# Side-chain edits in a nanobody designed against a bacterial glycosyltransferase

An aspartate sits on a loop of the target, a bacterial glycosyltransferase, placing a negative charge beside a helical surface rich in aromatic residues and leucines. A nanobody (VHH) modelled against this site was edited stepwise, each variant being made from the best design so far, called the parent. All structures and effects on binding were computed rather than measured.

Target sequence: MTNFRHHANHLFDKVLPAVDNLTHPRAIAYATLGLVYYAKKNGSSAVMEQIKRNTERLYALFEPHIDKEWLWFEEKVSYANSRIPQAMIQAGLFLHNKKLIDRGTKILDWLIAHQFHHGIFSPVGNMGWLTLERKAQFDQQPLEANGMIDACLQAEEYARNGTYADYALKAFYWFTGDNDCAHPLYDFATGGCRDGLHRDGVNLNQGGESTLSWLTSLLSISFYLRNKNNELL

Starting nanobody: QVQLVESGGGLVQAGGSLRLSCAASGSIASYNKMGWYRQAPGKQRELVATITSGGRTDYADSVKGRFTISRDNAKNTVYLQMNSLKPEDTAVYYCRHLQIAGYQLYQYWGQGTQVTVSS

Co-folded model of the target and the binder:
Amino acid sequence: MTNFRHHANHLFDKVLPAVDNLTHPRAIAYATLGLVYYAKKNGSSAVMEQIKRNTERLYALFEPHIDKEWLWFEEKVSYANSRIPQAMIQAGLFLHNKKLIDRGTKILDWLIAHQFHHGIFSPVGNMGWLTLERKAQFDQQPLEANGMIDACLQAEEYARNGTYADYALKAFYWFTGDNDCAHPLYDFATGGCRDGLHRDGVNLNQGGESTLSWLTSLLSISFYLRNKNNELL
Amino acid sequence: QVQLVESGGGLVQAGGSLRLSCAASGSIASYNKMGWYRQAPGKQRELVATITSGGRTDYADSVKGRFTISRDNAKNTVYLQMNSLKPEDTAVYYCRHLQIAGYQLYQYWGQGTQVTVSS
């Protein structure tokens, strides 16, 4: 087992310099999440500096917009949106950087305001996205529910008042039919997850991305519930 | 294995009230969510109201202020108090029980109870 750790660390060290070449904010967010996970297990000043550089890039991205009605950095709120504030909050917690947590939380709150309706998670649809003028209601994708769950659970780790846990659970129940169409995405017979919620029904295909989105969502919620139960015992 | 038995449906005049009950029996997990869905002829099933084992409730906009969901955890029973009923509320009402146990999600449905609201 230690042999695999040595090879993984060596490979990680070889690819780390390429992270500075990432130009897309969502790629920077995903890389930051992976770096935080790595840094929690393995002390490394190079990884710590990379996390700081990545978070400075994400923080600056919103600087011109953060106090406006449209605080998003793009003309459209599209896909994997919650990963950006998740990365900021999660890295902020790891770095003990309150400014980063506060900005990430403000961005998350803004996404929540646009994606929750009367207690139901209604993610931005991919047939037009969210712009200043309109919000597409369909098609809704499992990866957006997973991202919202994970972002909310990170915000709850800081706030510890139940508010974000409630949003995470609402996003989780989206998979089970608590959504705009009352159609489950998770297939209880197969264990797979359907690919999207469409205006005229669910996309019955059960792709790997959708099923992994479901499985990681279930794990995240289950870990949260188990830890909450243990605290109360 | 969880079994659900609904009761309390029937025929009622517009403006009237009904109370639905859903009794759950079997292996009930600590973390669960129960709720009511409804389906009118020719329409898709829609969410009506939900309640968690911790007591948090949520309602569809179309019923907010008129319907109240509650639960008696000692009896593993949830109730839906339906006031100011409208013809648009006519549907088969289904109870659903969701629980998370052992890192798995389990879903159970009742057989449904008919609610008919005459104008």

Residues are numbered sequentially along each chain, not by an antibody scheme. In the starting model, the loop aspartate, target D178, formed salt bridges with binder K33 and R96 and a hydrogen bond with binder Y37. CDR3 lay across target residues including F172, Y173, F188 and W214, while CDR2 faced target D166 and K170.

## 1. L105K and Q107R

For this binder, the CDR3 edits L105K and Q107R were predicted to hinder binding severely. In the parent, binder L105 nestled among target F172, Y186, F188 and W214, and binder Q107 rested on F188. The variant could not be placed reliably on the target, so its contacts were unknown.

Burying a charge among aromatic rings strips it of water, a plausible reason for the loss, although the two edits were not separated. The starting design remained the parent.

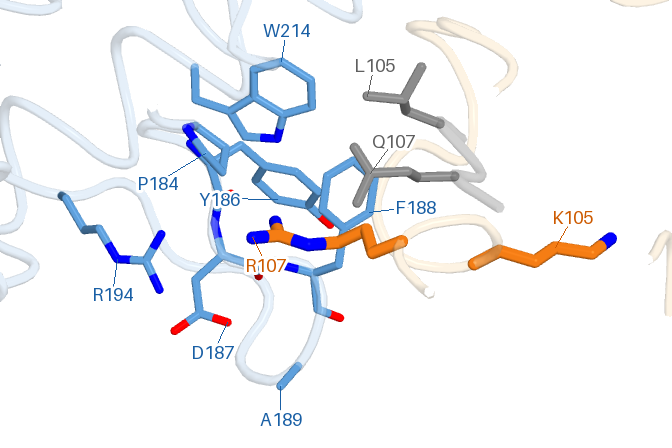
L105K and Q107R are shown with the variant laid onto the parent's pose near target Y186, F188 and W214, with old side chains in gray, new ones in orange and target residues in blue. These views use one predicted model apiece and draw its polar contacts as dashes; the text counts only contacts that most of the models share.

## 2. S30G and R56S

Against the target, the variant with S30G in CDR1 and R56S in CDR2 was predicted to perform better than the parent. Binder position 30 made no lasting contact as either residue. Binder R56 had formed a salt bridge with target D166 but also lay near the positive charge of target K170, whereas serine only grazed D166.

Relief of that repulsion may have outweighed the lost salt bridge, or glycine may have let CDR1 settle differently. Both edits were carried forward.

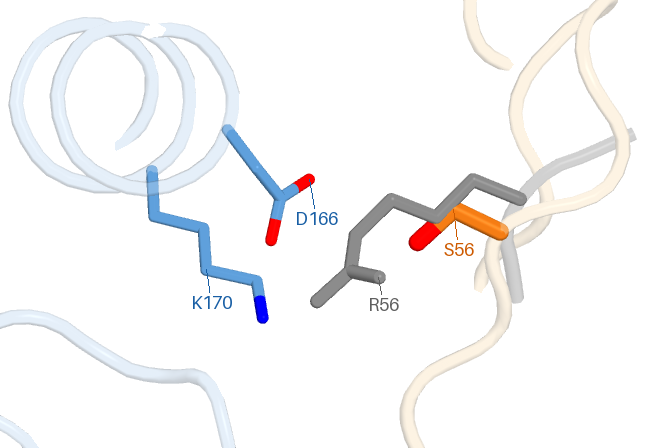
Binder R56S is shown with target D166 and K170.

## 3. Y31F

In a word, the prediction for Y31F in CDR1 was "better". Both the parent's tyrosine and the new phenylalanine lay against target L169 and L225, so the contacts alone did not explain the gain. The edit removed only a hydroxyl group, and a wholly nonpolar ring probably suited the two leucines better. Y31F was carried forward.

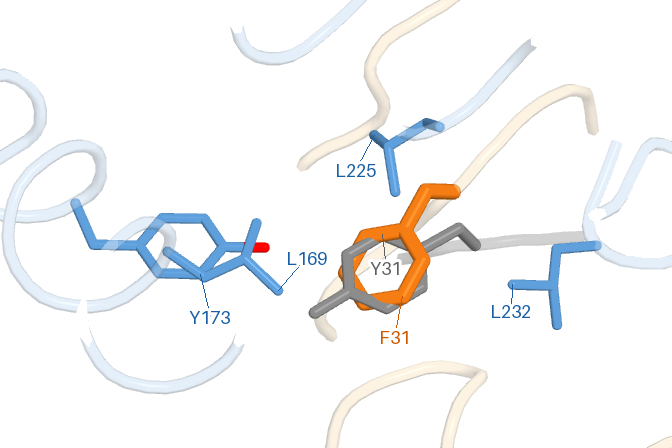
Binder Y31F is shown with target L169, Y173, L225 and L232.

## 4. K33E and S56D

When K33E in CDR1 and S56D in CDR2 were applied, predicted binding went down. Binder K33 had leaned on target Y173 and paired with D178. Glutamate kept the Y173 contact but set a negative charge beside D178. Binder D56 touched target K170, yet also approached the like charge of D166.

Elsewhere, binder F31, T52 and D58 gained contacts with target K228, Y173 and I120, respectively, while binder L98 lost Y173. Repulsion at either edited position could have caused the decline, and neither edit was kept.

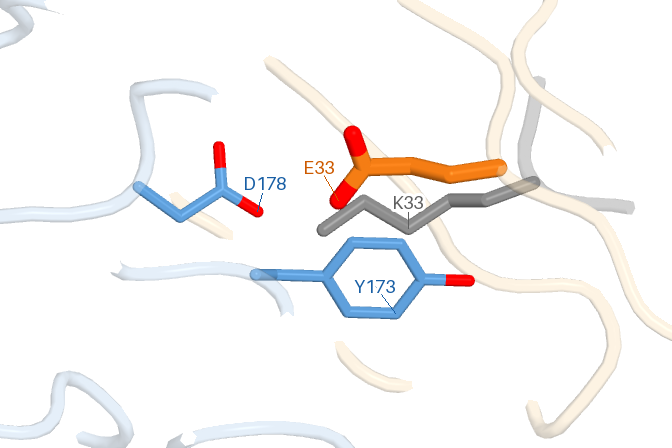
Binder K33E is shown with target Y173 and D178.

## 5. Q107I

For this binder, Q107I in CDR3 was predicted to help binding. Glutamine had contacted target F188, and isoleucine reached both F188 and T176. Its branched hydrocarbon side chain probably complemented the phenyl ring and the threonine methyl group better than a polar amide did.

The binder's framework also engaged further: Y37 pressed against target D178, and Q44 met target C181 and hydrogen-bonded to the backbone of D180. This variant became the parent.

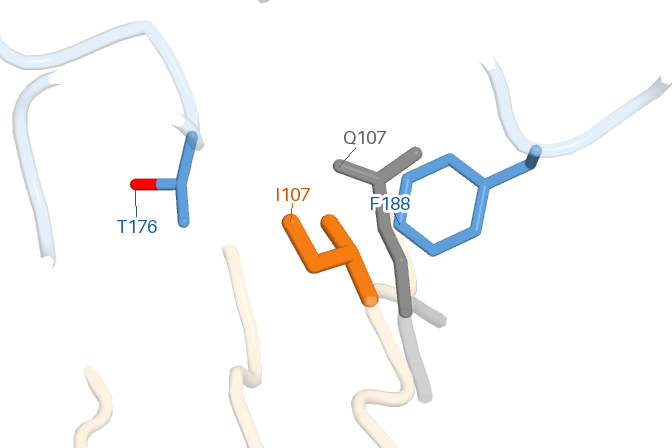
Binder Q107I is shown with target T176 and F188.

## 6. F31I, K33Y and T52I

The variant combining F31I and K33Y in CDR1 with T52I in CDR2 was predicted to perform far worse than the parent. Previously, binder F31 had rested on target L225, K33 had engaged target Y173 and D178, and T52 had brushed Y173. No dependable binding geometry emerged for the variant.

Losing the ring at position 31 or the positive charge at 33 could each have been costly, but this variant could not apportion the loss among its edits. The parent was retained.

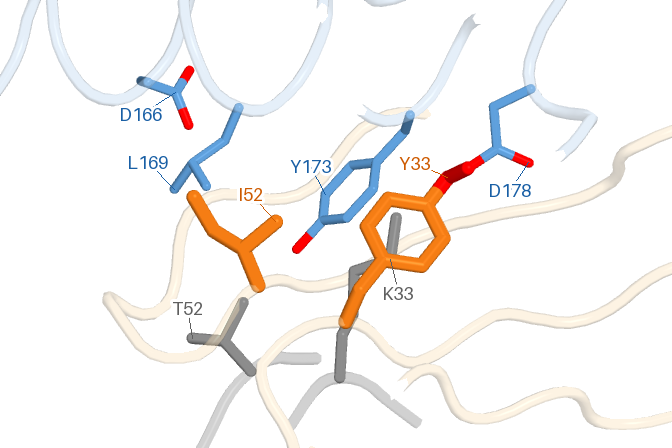
Binder K33Y and T52I are shown with target D166, L169, Y173 and D178.

## 7. F31L

Summed up briefly, the prediction for F31L in CDR1 was "far worse". Leucine touched target L225, as phenylalanine had. Farther away, the framework contacts that binder Y37 and Q44 had gained in variant 5 disappeared, and binder K64 acquired a hydrogen bond to target H118.

Hydrophobicity alone was apparently insufficient at position 31. A broad, flat ring may have held the nanobody in an orientation that the smaller leucine could not support. The edit was discarded.

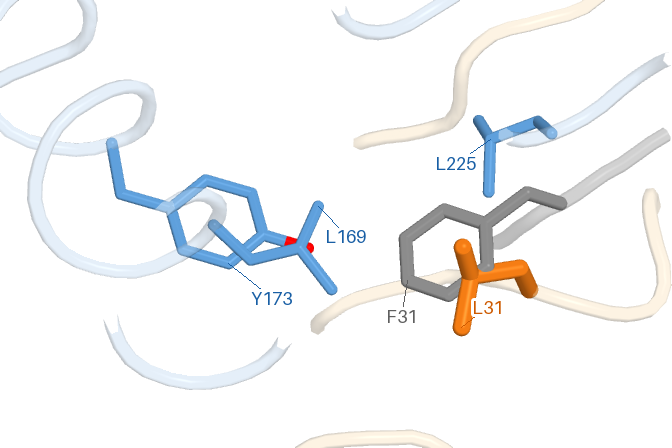
Binder F31L is shown with target L169, Y173 and L225.

## 8. R96P, Y103V and I107Y

With R96P, Y103V and I107Y applied to CDR3, predicted binding fell sharply. Binder R96 had formed a salt bridge with target D178 and a hydrogen bond to the backbone of T176. Binder Y103 had lain along target L219, S222 and F223 and hydrogen-bonded to R226, while binder I107 covered target T176 and F188.

The variant had no trustworthy placement. Proline lacks arginine's charge and constrains the backbone, valine has much less reach than tyrosine, and tyrosine might have crowded position 107. Any of these could have contributed, and none was kept.

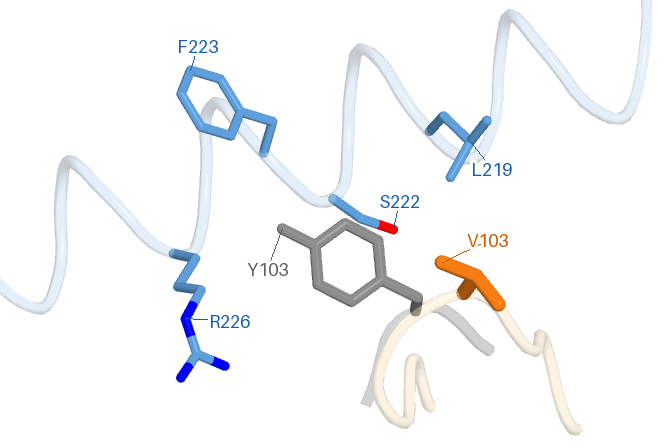
Binder Y103V is shown with target L219, S222, F223 and R226.

## 9. D58S

For this binder, D58S in CDR2 was predicted to hinder binding. Aspartate had formed a salt bridge with target K170. Serine instead touched target G119 and hydrogen-bonded to its backbone, and the binder's Y37 and Q44 contacts from variant 5 were again lost.

A neutral hydrogen bond seemed a poor substitute for the charge pair, which may also have helped position the framework. D58 was retained.

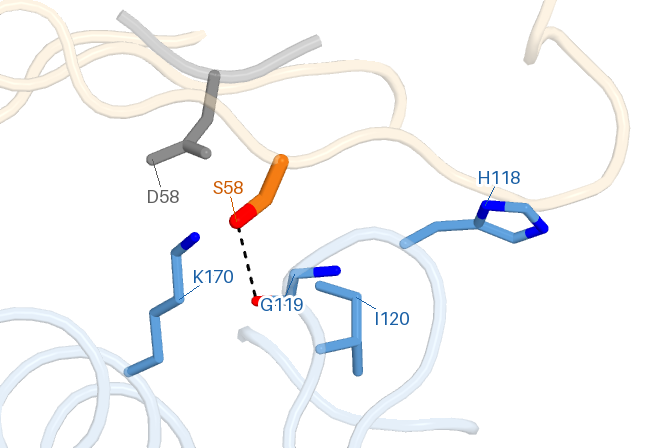
Binder D58S is shown with target H118, G119, I120 and K170.

## 10. Y106F

Against the target, the Y106F variant was predicted to perform on par with the parent. Although it lay in CDR3 between the interface residues L105 and I107, position 106 had no persistent target contact with either ring. Neighboring side chains in an extended strand often point in opposite directions, which may explain why the hydroxyl mattered little. The edit was not adopted.

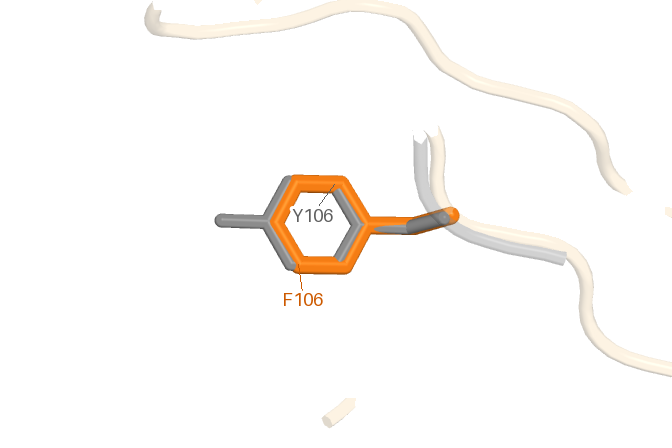
Binder Y106F is shown with no target residue close enough to be drawn.

## 11. T52I

In a word, the prediction for T52I alone was "worse". Threonine and isoleucine at this CDR2 position both made only glancing contact with target Y173, so the local contacts offered no explanation.

Elsewhere, binder Y37 no longer pressed against target D178, and binder Q44 lost its hydrogen bond to the target D180 backbone. The bulkier side chain may have nudged the whole binder. T52 was retained.

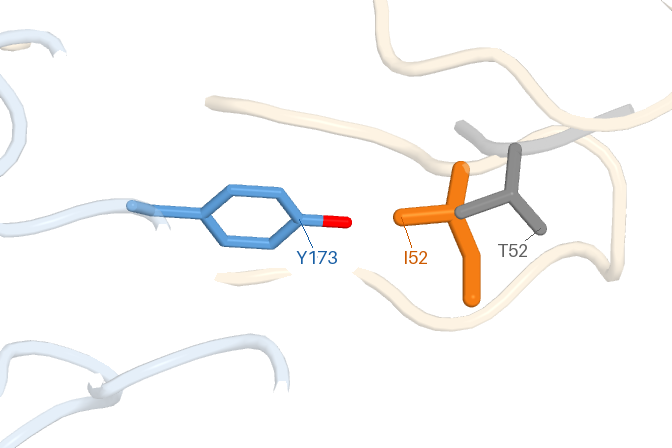
Binder T52I is shown with target Y173.

## 12. G54D

When G54D was applied to CDR2, predicted binding stayed about flat. Glycine had made no stable contact, whereas aspartate formed a salt bridge with target K228. Charge pairs at the rim of an interface often yield little because water already solvates both partners well, and that may have applied here. The parent was unchanged.

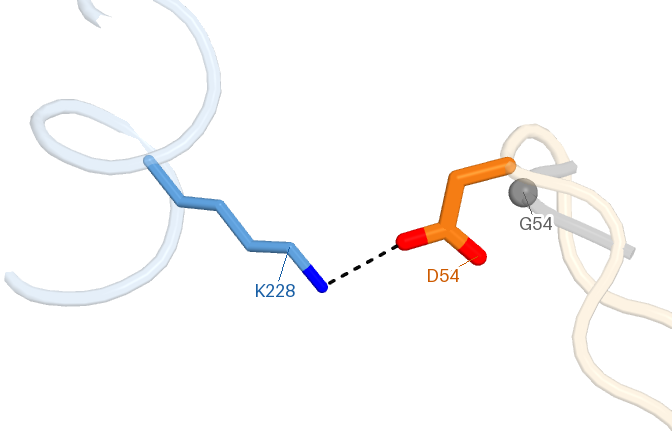
Binder G54D is shown with target K228.

## 13. K33R, S56T and T57I

For this binder, K33R in CDR1 together with S56T and T57I in CDR2 was predicted to help binding. Binder R33 preserved lysine's contact with target Y173 and its salt bridge with D178. Binder T56 skimmed target D166, where S56 had made no regular contact in this parent, and position 57 stayed without a lasting partner. Binder I107 additionally reached target Y186.

Arginine's flat guanidinium group can lie against a ring while pairing with a carboxylate, which offers one explanation, but no edit was isolated. All three were carried forward.

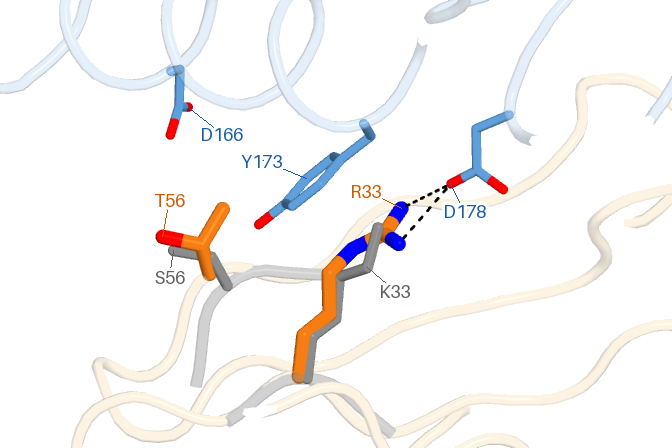
Binder K33R and S56T are shown with target D166, Y173 and D178.

## 14. R33E

Against the target, the CDR1 variant R33E was predicted to perform far worse than the parent. Glutamate still lay against target Y173 and even hydrogen-bonded to it, but the salt bridge with D178 gave way to neighboring negative charges. Binder R96 also lost its hydrogen bond to the target T176 backbone, and binder I107 lost target Y186.

This single edit supported the inference from variant 4 that an acid at position 33 conflicts with target D178. R33 was retained.

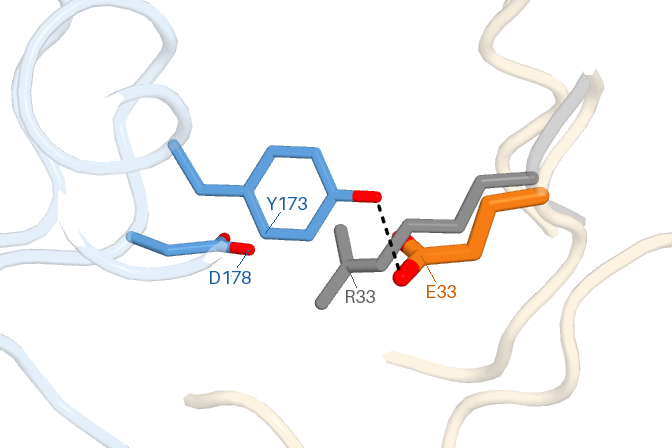
Binder R33E is shown with target Y173 and D178.

## 15. F31W

In a word, the prediction for F31W in CDR1 was "neutral". Tryptophan kept phenylalanine's contacts with target L169 and L225 and extended to Y173, while binder L98 lost its own contact with that tyrosine. The larger ring thus appeared to be tolerated, perhaps trading one contact for another. The edit was not adopted.

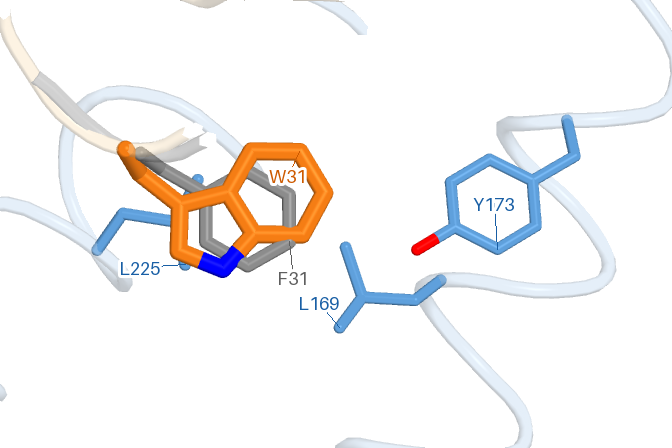
Binder F31W is shown with target L169, Y173 and L225.

## Final design

Variant 13 was the best design overall. It carried S30G, Y31F, K33R, R56T, T57I and Q107I relative to the start and was predicted to bind far better, with a confidently modelled interface.

Final sequence: QVQLVESGGGLVQAGGSLRLSCAASGSIAGFNRMGWYRQAPGKQRELVATITSGGTIDYADSVKGRFTISRDNAKNTVYLQMNSLKPEDTAVYYCRHLQIAGYQLYIYWGQGTQVTVSS

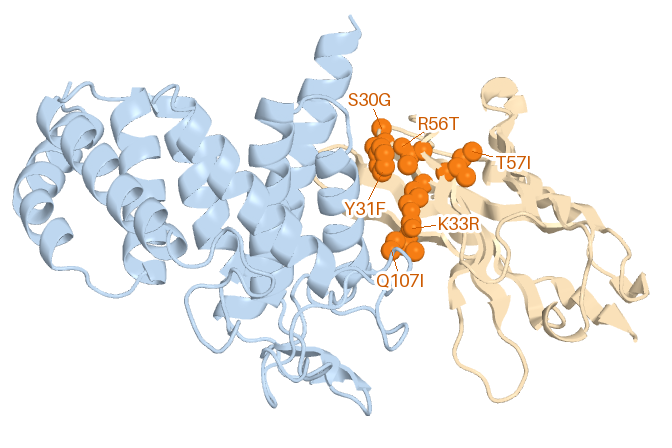
The whole final complex is shown with the target in pale blue, the binder in pale orange and the side chains that differ from the start as orange spheres.

## What this target wants from a binder

The predictions favored complementary charges at specific places: arginine or lysine at binder position 33, against target Y173 and D178, and aspartate at 58, opposite target K170. Binder R96 and Y37 completed the contacts around D178, although neither was edited alone. At position 56, serine or threonine featured in improved designs, always alongside other edits.

They also favored nonpolar side chains of suitable shape. Binder position 31, beside target L169 and L225, did best with phenylalanine or tryptophan, less well with tyrosine and poorly with leucine. Isoleucine was preferred to glutamine at 107, over target T176 and F188. Binder L98, I100, Y103 and L105 covered the remaining largely hydrophobic surface, though their individual contributions were not established.

The predictions argued against an acid at binder position 33, serine at 58, isoleucine at 52 and, on the evidence of a paired edit, positive charges at 105 and 107. An added contact was not enough in itself, since neither a new salt bridge to target K228 nor a larger ring at position 31 improved predicted binding.